An antibody Fv against a phasin domain-containing protein

A tyrosine stood out on the helical surface of the target, a phasin domain-containing protein, presenting a broad aromatic ring in a site otherwise rich in glutamate, glutamine and arginine. Variants of an antibody Fv were compared at this site. Every structure and every shift in binding came from computation, and none from measurement.

Target sequence: MQDNMMDAFNAQTKQMFEPMRKMNSLMLNNMEKMTHYQLEAMKRYSQMGTERMRSATEIEDAESLRDFGTKQAEMMNELSQQMQEDARVMSEMSLQFKSEMEKMFSEAGQQMSEQAKAATKGEQPAKASSQSSRKS

Starting Fv: VH: QVQLVQSGAEVKKPGASVKVSCKAFGYTSTTDRVHWVRQAPGQGLEWVGWIHPLIGLINYAQKFQGRVTMTRDTSISTAYMELSRLRSDDTAVYYCARQPFLKRYFAIWGQGTMVTVSS VL: DIQMTQSPSSVSASVGDRVTIACRASESVSNYLNWYQQRPGKAPQLLIYAASKLQSGVPSRFSGSGSGTDFTLTINSLQPEDFATYYCQQLYSSDVTFGGGTKLEIK

The two are predicted to dock like this:
């Protein structure tokens, strides 16, 4: 008798916390990916900046000054391209995160509906809806 | 300078799984996407998906959703493609290819891995 | 999903001939269209990228043109080593698609 009540209480408690725990885990995984990517991007940008500073120390005459200016323009173009690609990767990660969140909310809503049905007896089962993993 | 070397040919029965490896030799970058492309005998090229080695982000062709898994081990510069629930029409040569950072083409291809599915 | 339609599916030509291969996308891919050459028993190799730019080491007899949806690969003065299968590829979207291929055979 007491074991049956404790088991019911434990099951109810897990149902209440399971969606929150899954959401926290998903958010943490996404933050770790974002942080890792941003650190590698910052490393690339820092290396570009260091190389431009080194090149500046080599200016000695009009020819080396023109060479510096040409390579500065090339660096600005490359920086722009890298930022565009980094934005593309971040967008793709965001879309994957959105898809995973939508799936988790669909599953949580289905679980809450099942729990409400068990508690009230005779309720119609809610129509389940789930979304596949994000494609692009 | 970069060279992609794939694992050897495999013969599998229907319903089994196969895991193909693709190891990079020479300069490697974790920001190069690794693509998988297959070619059935006498047929054209069919894209399977890609993996971003740095963060493990994946994108699979719709046809392979649920049957393909792409992974990598950056410590040994190796990408993997696993295809499950094999069918006879999965018989093909499977290639890996690298898309360089900032580029929109496949610069380097592996030699290909023949996977034969027969009963 | 961007479909790539390649024509013709095969072509028979002689050494010295000029050959043109067409590739059409179902929607605009800008200039993110690549051409690959695949010799029998070999992996594909990049020939042209960004619709018209030759990969390093590719002979100048190869040229590409087009943008948006309609693209062509032209081979001037065919050589014996050019008899292979050619594929177009779009990499505009995250999902990659290839054309069906064009087999170039010796007449």
């Amino acid at each position: 008798m007491q074991d049956n009540m404790m088991d019911a209480f434990n099951a109810q408690t897990k149902q209440m916390f399971e969606p929150m725990r899954k959401m926290n885990s998903l958010m943490l995984n996404n933050m770790e990916k974002m942080t890792h990517y941003q650190l590698e991007a910052m490393k690339r940008y820092s290396q570009m900046g260091t190389e431009r500073m080194r090149s500046a120390t080599e200016i000695e005459d009009a020819e080396s000054l023109r060479d510096f200016g040409t390579k500065q323009a090339e660096m600005m173009n490359e920086l722009s391209q890298q930022m565009q690609e980094d934005a593309r990767v971040m967008s793709e990660m965001s879309l994957q995160f959105k898809s995973e969140m939508e799936k988790m909310f669909s599953e949580a809503g289905q679980q809450m509906s099942e729990q409400a049905k068990a508690a009230t007896k005779g309720e119609q089962p809610a129509k389940a809806s789930s979304q596949s993993s994000r494609k692009s | 300078q970069v060279q992609l070397v794939q694992s050897g040919a495999e013969v599998k029965k229907p319903g089994a799984s196969v895991k193909v490896s693709c190891k990079a030799f020479g300069y490697t970058s974790t920001t190069d996407r690794v693509h998988w492309v297959r070619q059935a005998p006498g047929q054209g090229l069919e894209w399977v998906g890609w993996i971003h080695p740095l963060i493990g982000l994946i994108n699979y062709a719709q046809k392979f959703q649920g049957r393909v898994t792409m992974t990598r081990d950056t410590s040994i510069s190796t990408a993997y493609m696993e295809l499950s629930r094999l069918r006879s029409d999965d018989t093909a040569v499977y290639y890996c290819a690298r898309q360089p950072f900032l580029k929109r083409y496949f610069a380097i291809w592996g030699q290909g891995t023949m996977v034969t599915v027969s009963s | 999903d961007i479909q790539m339609t390649q024509s013709p599916s095969s072509v028979s030509a002689s050494v010295g001939d000029r050959v043109t291969i067409a590739c059409r996308a179902s929607e605009s891919v800008s200039n993110y269209l690549n051409w690959y050459q695949q010799r029998p028993g070999k992996a594909p190799q990049l020939l042209i990228y960004a619709a018209s730019k030759l990969q390093s080491g590719v002979p100048s007899r190869f040229s590409g043109s087009g943008s948006g949806t309609d693209f062509t690969l032209t081979i001037n003065s065919l050589q014996p080593e050019d008899f292979a299968t050619y594929y177009c590829q779009q990499l505009y979207s995250s999902d990659v698609t290839f054309g069906g291929g064009t087999k170039l055979e010796i007449k």

Residues labelled heavy or light belong to the antibody, and all others to the target. Numbering runs sequentially along each chain and follows no antibody scheme.

In the starting model, that tyrosine, Tyr37, lay against heavy His52, Leu54 and Ile55 of CDR-H2, while heavy Trp50 and Leu57 rested on Glu92. Heavy Arg33 of CDR-H1 formed salt bridges with Glu85 and Glu92, and heavy Phe101 and Leu102 of CDR-H3 covered Gln82 and Glu85. Each candidate was made from the best design so far, the incumbent, and compared with it.

The first candidate combined heavy Phe101Ser with light Asp95Glu and was predicted to weaken binding. The phenylalanine had packed against Arg44, Gln82 and Glu85, whereas the aspartate, in CDR-L3, had no lasting contact. The mutant could not be placed reliably on the target. Loss of the ring was the likelier cause, though the mutations were not separated, and the starting design remained the incumbent.

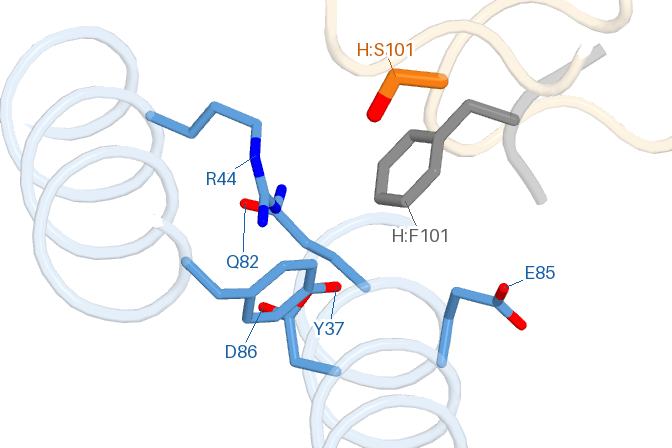
Heavy Phe101Ser near Arg44, Gln82 and Glu85, with the old side chain in gray, the new one in orange and target residues in blue. Throughout, dashed lines are the polar contacts of just the one model drawn; the text goes by what most predictions agree on, which may be fewer bonds.

With heavy Phe101Tyr and light Ser94Gly, predicted affinity rose. Tyrosine kept the packing of phenylalanine and added hydrogen bonds to Arg44, Asp86 and the backbone of Gln82. In CDR-L3, glycine gave up the serine's faint contact with Arg88 and Glu92. A hydroxyl that can both donate and accept hydrogen bonds plausibly suited the polar surroundings of the ring, but the gain belonged to the pair, and both mutations were carried forward.

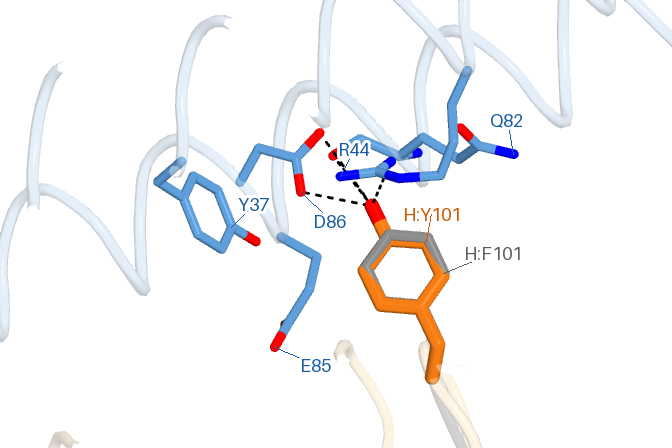
Heavy Phe101Tyr among Tyr37, Arg44, Gln82, Glu85 and Asp86.

Heavy Tyr101Asn with heavy Leu102Tyr was far inferior by the score and was set aside. The mutations removed both the hydrogen-bonded ring and the leucine lying on Gln82 and Glu85, and no dependable model of the complex emerged. Apparently a tyrosine one position along the loop could not stand in for the one removed.

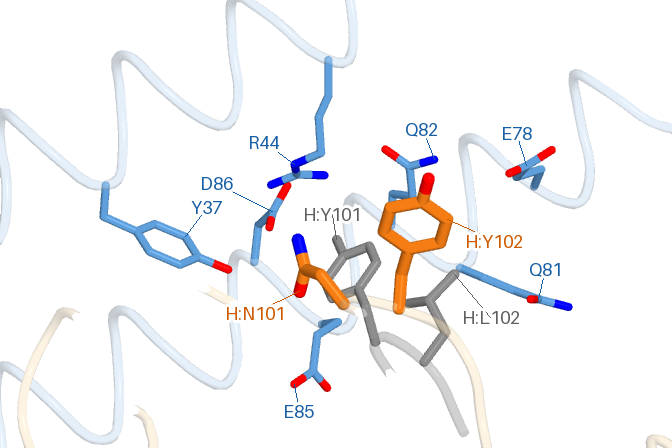
Heavy Tyr101Asn and Leu102Tyr, with Arg44, Glu78, Gln81, Gln82, Glu85 and Asp86.

Light Leu91Asn, in CDR-L3, left predicted affinity essentially unchanged. Neither the hydrophobic leucine nor the polar amide made a persistent contact with the target, which was consistent with the neutral result. The incumbent kept its leucine.

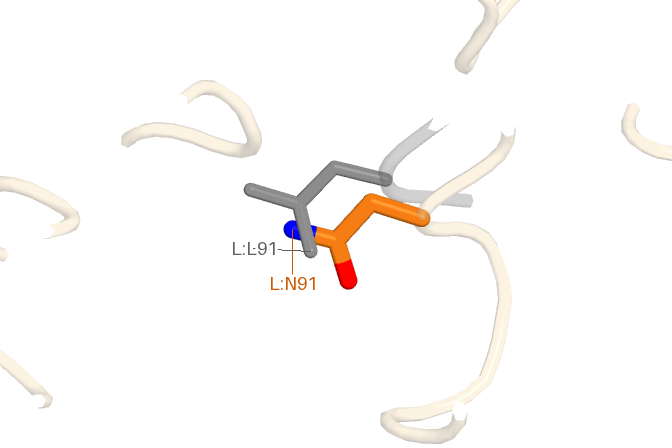
Light Leu91Asn, with no target residue near enough to be drawn.

The candidate bearing heavy Leu57Tyr was expected to be a much weaker binder. In the incumbent, this CDR-H2 leucine fitted against Glu92 and Gln96; with tyrosine, the antibody had no well-defined position on the target. The longer, rigid ring may have been too large for the space, although there were no new contacts from which to confirm this. Leucine stayed.

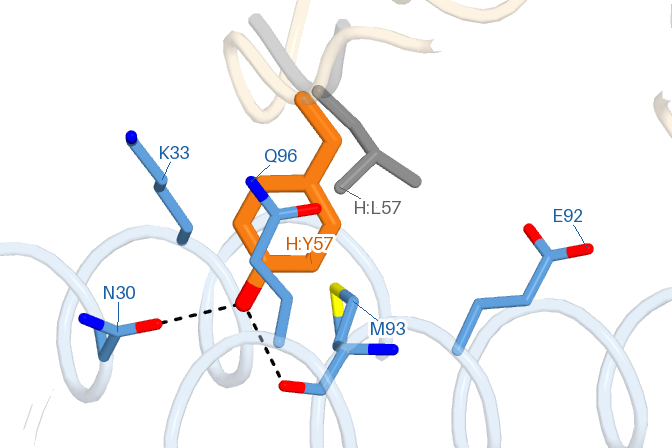
Heavy Leu57Tyr beside Lys33, Glu92, Met93 and Gln96.

Heavy Leu102Pro was predicted to strengthen binding. Where leucine had lain on Gln82 and Glu85, proline met Glu78, Gln81 and Gln82, about a turn back along the helix. Contacts also appeared in CDR-H2: heavy Trp50 settled against Glu92 again, heavy His52 reached Val89, and the backbone of heavy Ile58 formed a hydrogen bond with Gln96. Because proline restricts its own backbone, it may have held CDR-H3 in a shape that seated the neighbouring loop better. This candidate became the incumbent.

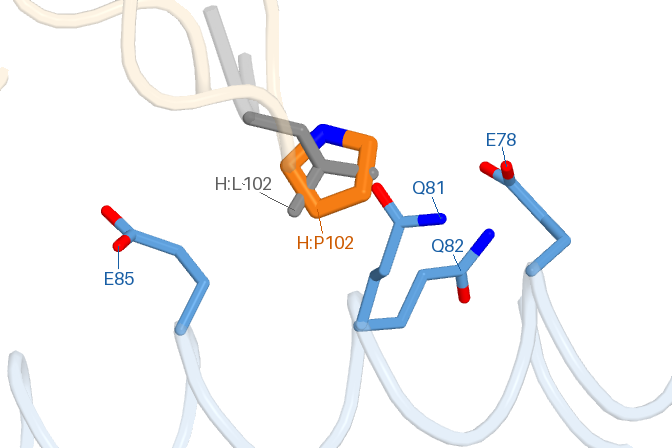
Heavy Leu102Pro with Glu78, Gln81, Gln82 and Glu85.

Light Tyr32Phe was level with the incumbent by the score. The CDR-L1 tyrosine had only grazed Gln84, and phenylalanine held no regular contact. The hydroxyl seemed to contribute little in this setting, and the mutation was not kept.

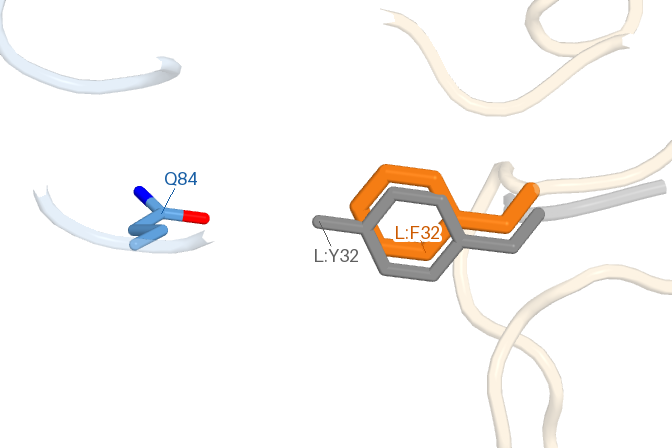
Light Tyr32Phe near Gln84.

Heavy Ile58Tyr made no appreciable difference to predicted binding. Isoleucine had bonded to Gln96 through its backbone, while tyrosine merely brushed that residue. The larger side chain found no substantial packing, and the backbone bond appeared dispensable. The incumbent was unchanged.

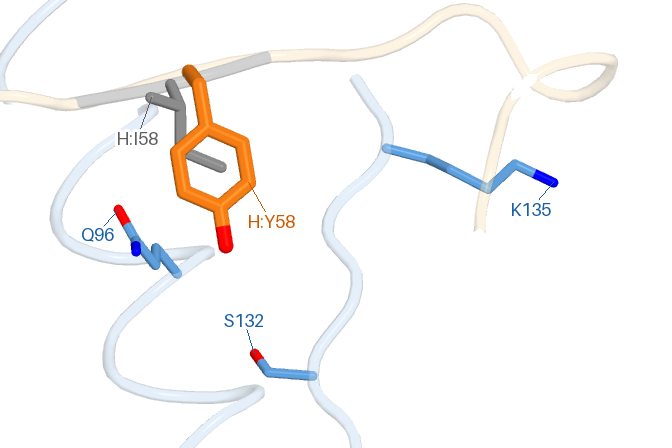
Heavy Ile58Tyr with Gln96, Ser132 and Lys135.

When heavy Pro102Asn was tried, predicted affinity fell. Close packing on Glu78, Gln81 and Gln82 gave way to glancing contact with those residues and Glu85. The CDR-H2 contacts that had arrived with proline, to Glu92, Val89 and Gln96, disappeared with it. That reversal supported the inference that proline helped position the wider interface, and it was retained.

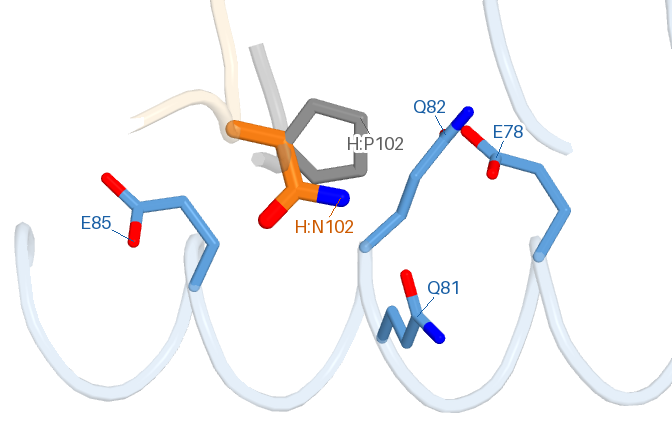
Heavy Pro102Asn alongside Glu78, Gln81, Gln82 and Glu85.

A candidate with heavy Leu54His, Ile58Trp and Pro102Gly was inferior by the score. The leucine had spanned His36, Tyr37 and Glu40, but histidine reached only His36. Tryptophan lost the backbone bond to Gln96, and glycine only skimmed the helix on which proline had rested. Heavy His52 also withdrew from Tyr37 and Val89, and heavy Ile55 from Lys33. Packing had thinned in both loops, so no single mutation could be blamed, and none was adopted.

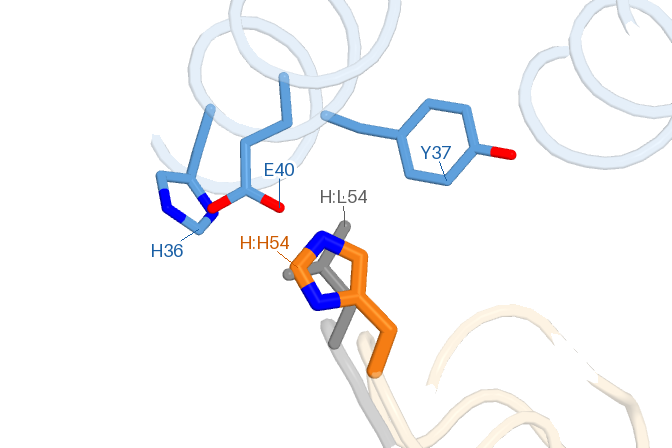
Heavy Leu54His with His36, Tyr37 and Glu40.

Heavy Thr31Glu, His52Leu and Tyr105Pro together were predicted to weaken binding. In CDR-H1, threonine had scarcely reached Arg44; glutamate formed a salt bridge with it and packed against Tyr37 and Glu40, although the latter shared its negative charge. Leucine kept the histidine's contact with Val89 but lost Tyr37. Heavy position 105, in CDR-H3, had no stable contact before or after. The antibody shifted on the target, parting heavy Arg33 and Trp50 from Glu92 and heavy Leu54 from Glu40. These losses probably outweighed the new salt bridge, and the incumbent stood.

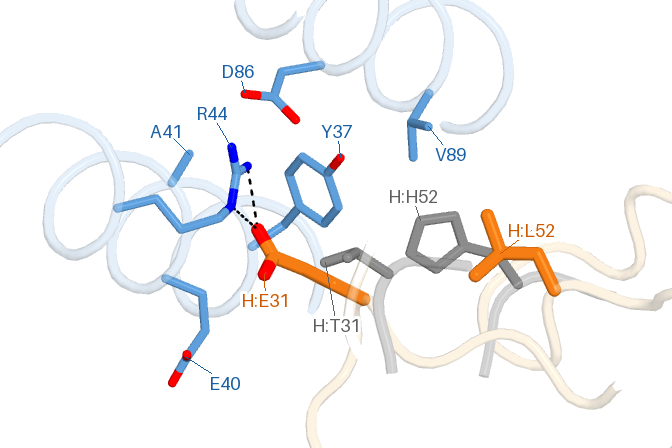
Heavy Thr31Glu and His52Leu among Tyr37, Glu40, Arg44, Asp86 and Val89.

Pairing heavy Leu54Gly with heavy Arg104Met gave a candidate expected to bind about as well as the incumbent. Glycine surrendered the packing on His36, Tyr37 and Glu40. In CDR-H3, methionine kept contact with Arg88 without placing a second positive charge beside it. Elsewhere, light Tyr32 gained a hydrogen bond to Gln84, while heavy Arg33 lost its bridge to Glu92 and heavy Ile55 its contact with Lys33. Relief of repulsion may have offset the losses, or each change may have mattered little. Neither mutation was carried forward.

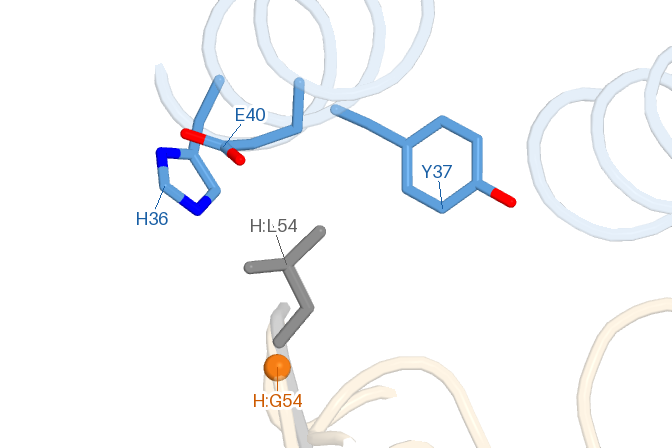
Heavy Leu54Gly beside His36, Tyr37 and Glu40.

With heavy Ile55Thr and light Tyr32Phe, predicted affinity held roughly steady. Threonine, branched like isoleucine but smaller, still lay against Tyr37 and Met93, though no longer against Lys33. Phenylalanine again lost the marginal contact with Gln84. Heavy His52 left Val89, and the backbone bond from heavy Ile58 to Gln96 lapsed. The contacts did not explain why these losses cost so little. The incumbent remained.

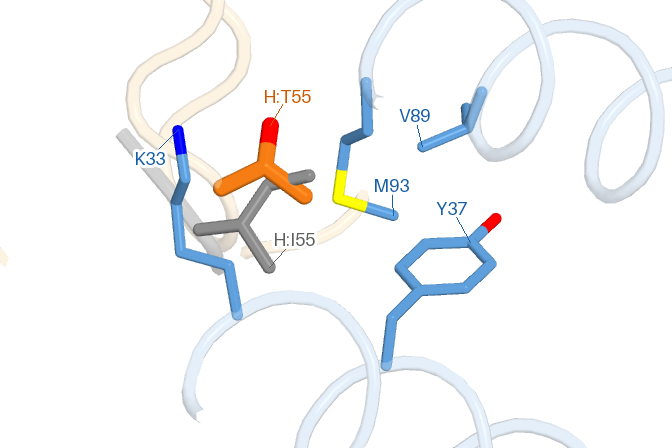
Heavy Ile55Thr with Lys33, Tyr37, Val89 and Met93.

Heavy Tyr101Val, made alone, was predicted to weaken binding greatly. Valine touched only Glu85, forfeiting both the packing and the hydrogen bonds at Arg44, Gln82 and Asp86. Heavy Trp50, His52 and Pro102 also lost contact with Glu92, Val89 and Glu78, respectively. The short, nonpolar side chain presumably could neither span the site nor satisfy its polar groups. This single mutation marked the tyrosine as an anchor of the modelled interface, and valine was rejected.

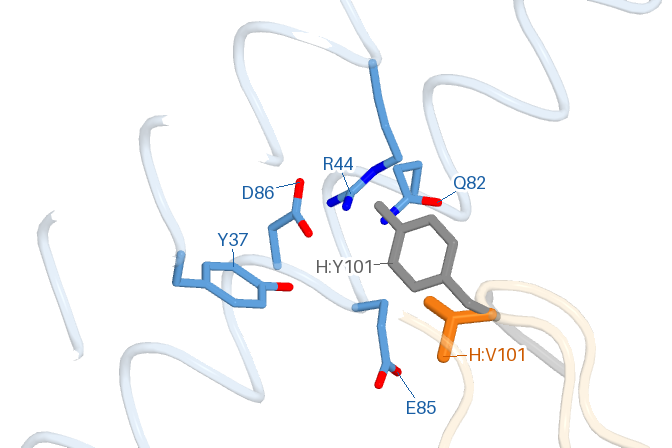
Heavy Tyr101Val among Tyr37, Arg44, Gln82, Glu85 and Asp86.

The combination of heavy Thr31Glu, light Leu91Asn and light Gly94Ser was superior by the score. Glutamate turned a slight contact with Arg44 into packing and a salt bridge, despite the nearby negative charges of Glu40 and Asp86. Asparagine formed a hydrogen bond to Arg88 where leucine had no partner, and the restored serine bonded to Glu92, which glycine had only brushed. Light Tyr32 also gained a bond to Gln84.

The asparagine had been neutral alone, and the glutamate had appeared in an inferior candidate with different companions. The polar contacts may therefore have supported one another, although no variant isolated the source of the gain. All three mutations passed into the new incumbent.

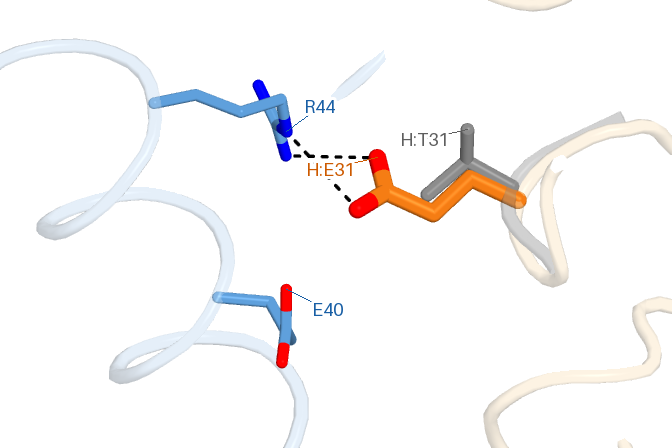
Heavy Thr31Glu with Glu40 and Arg44.

On introducing heavy Leu54Tyr and Tyr101Asp, predicted affinity fell sharply. The new CDR-H2 tyrosine kept only His36 of the leucine's partners. Aspartate made a salt bridge with Arg44 but reproduced none of the packing of the ring it replaced. The antibody moved, and heavy Glu31 abandoned Arg44 for His36 and Glu40. In keeping with the valine result, a complementary charge seemed a poor substitute for the aromatic ring, though both mutations could have contributed. Neither was kept.

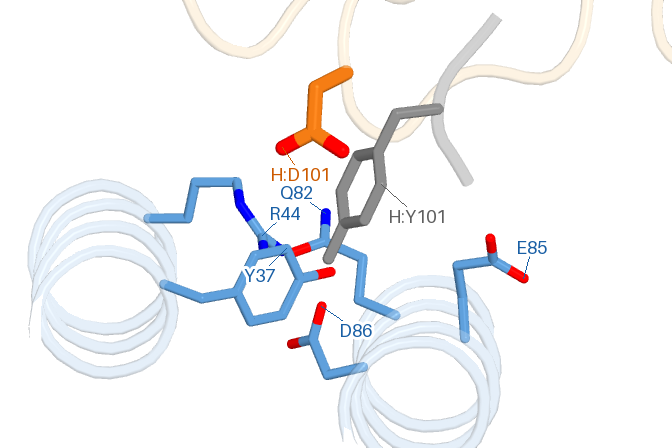
Heavy Tyr101Asp near Tyr37, Arg44, Gln82, Glu85 and Asp86.

A candidate carrying heavy Arg33Ser, Gln99Tyr and Lys103Pro was expected to be a far weaker binder. The arginine had bridged Glu85 and Glu92; in CDR-H3, the glutamine had lightly touched Glu85 and Arg88, and the lysine had formed a hydrogen bond with Gln81. No trustworthy arrangement was found for the mutant complex. Removing two positive charges opposite an acidic helix was a plausible cause, but the added bulk or the new proline could also have disturbed the loop. The incumbent was retained.

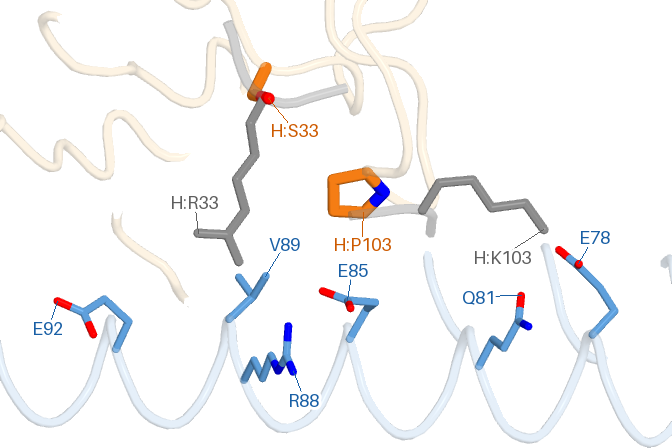
Heavy Arg33Ser and Lys103Pro with Gln81, Glu85, Arg88 and Glu92.

The best design overall differed from the start by heavy Thr31Glu, Phe101Tyr and Leu102Pro and by light Leu91Asn, light position 94 having returned to serine. It was far superior to the starting Fv by the score, and its interface was modelled with moderate confidence.

Final Fv: VH: QVQLVQSGAEVKKPGASVKVSCKAFGYTSTEDRVHWVRQAPGQGLEWVGWIHPLIGLINYAQKFQGRVTMTRDTSISTAYMELSRLRSDDTAVYYCARQPYPKRYFAIWGQGTMVTVSS VL: DIQMTQSPSSVSASVGDRVTIACRASESVSNYLNWYQQRPGKAPQLLIYAASKLQSGVPSRFSGSGSGTDFTLTINSLQPEDFATYYCQQNYSSDVTFGGGTKLEIK

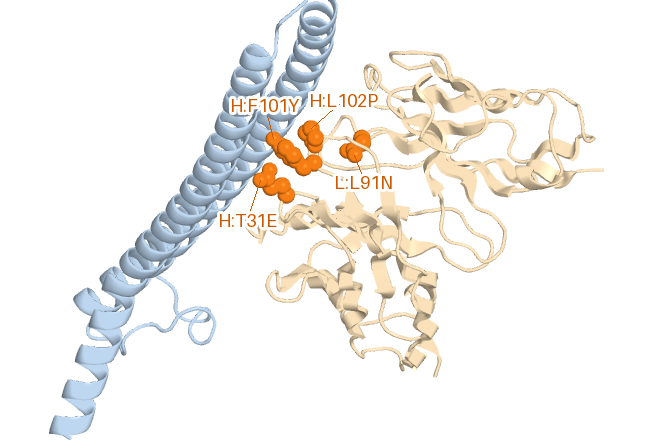
The whole final complex, with the target in pale blue, the antibody in pale orange and the side chains that differ from the start as orange spheres.

For this target, the predictions favored a tyrosine at heavy 101, its ring packed among Arg44, Gln82 and Glu85 and its hydroxyl available for hydrogen bonds, followed by a proline at heavy 102. In CDR-H2 they preferred leucine to a bulky ring at heavy 57. Heavy Trp50 and His52 supplied further packing, while heavy positions 54 and 55 tolerated smaller residues in the combinations tried. Around this core, the favored design matched charges with polar partners: heavy Arg33 for Glu85 and Glu92, heavy Glu31 for Arg44, and light Asn91 and Ser94 for Arg88 and Glu92, though the support for these came from grouped mutations. The predictions argued against a small side chain at heavy 101, even an acidic one, against flexible replacements for the proline, and against combinations that stripped away the basic residues or loosened the hold of heavy His52 on Tyr37.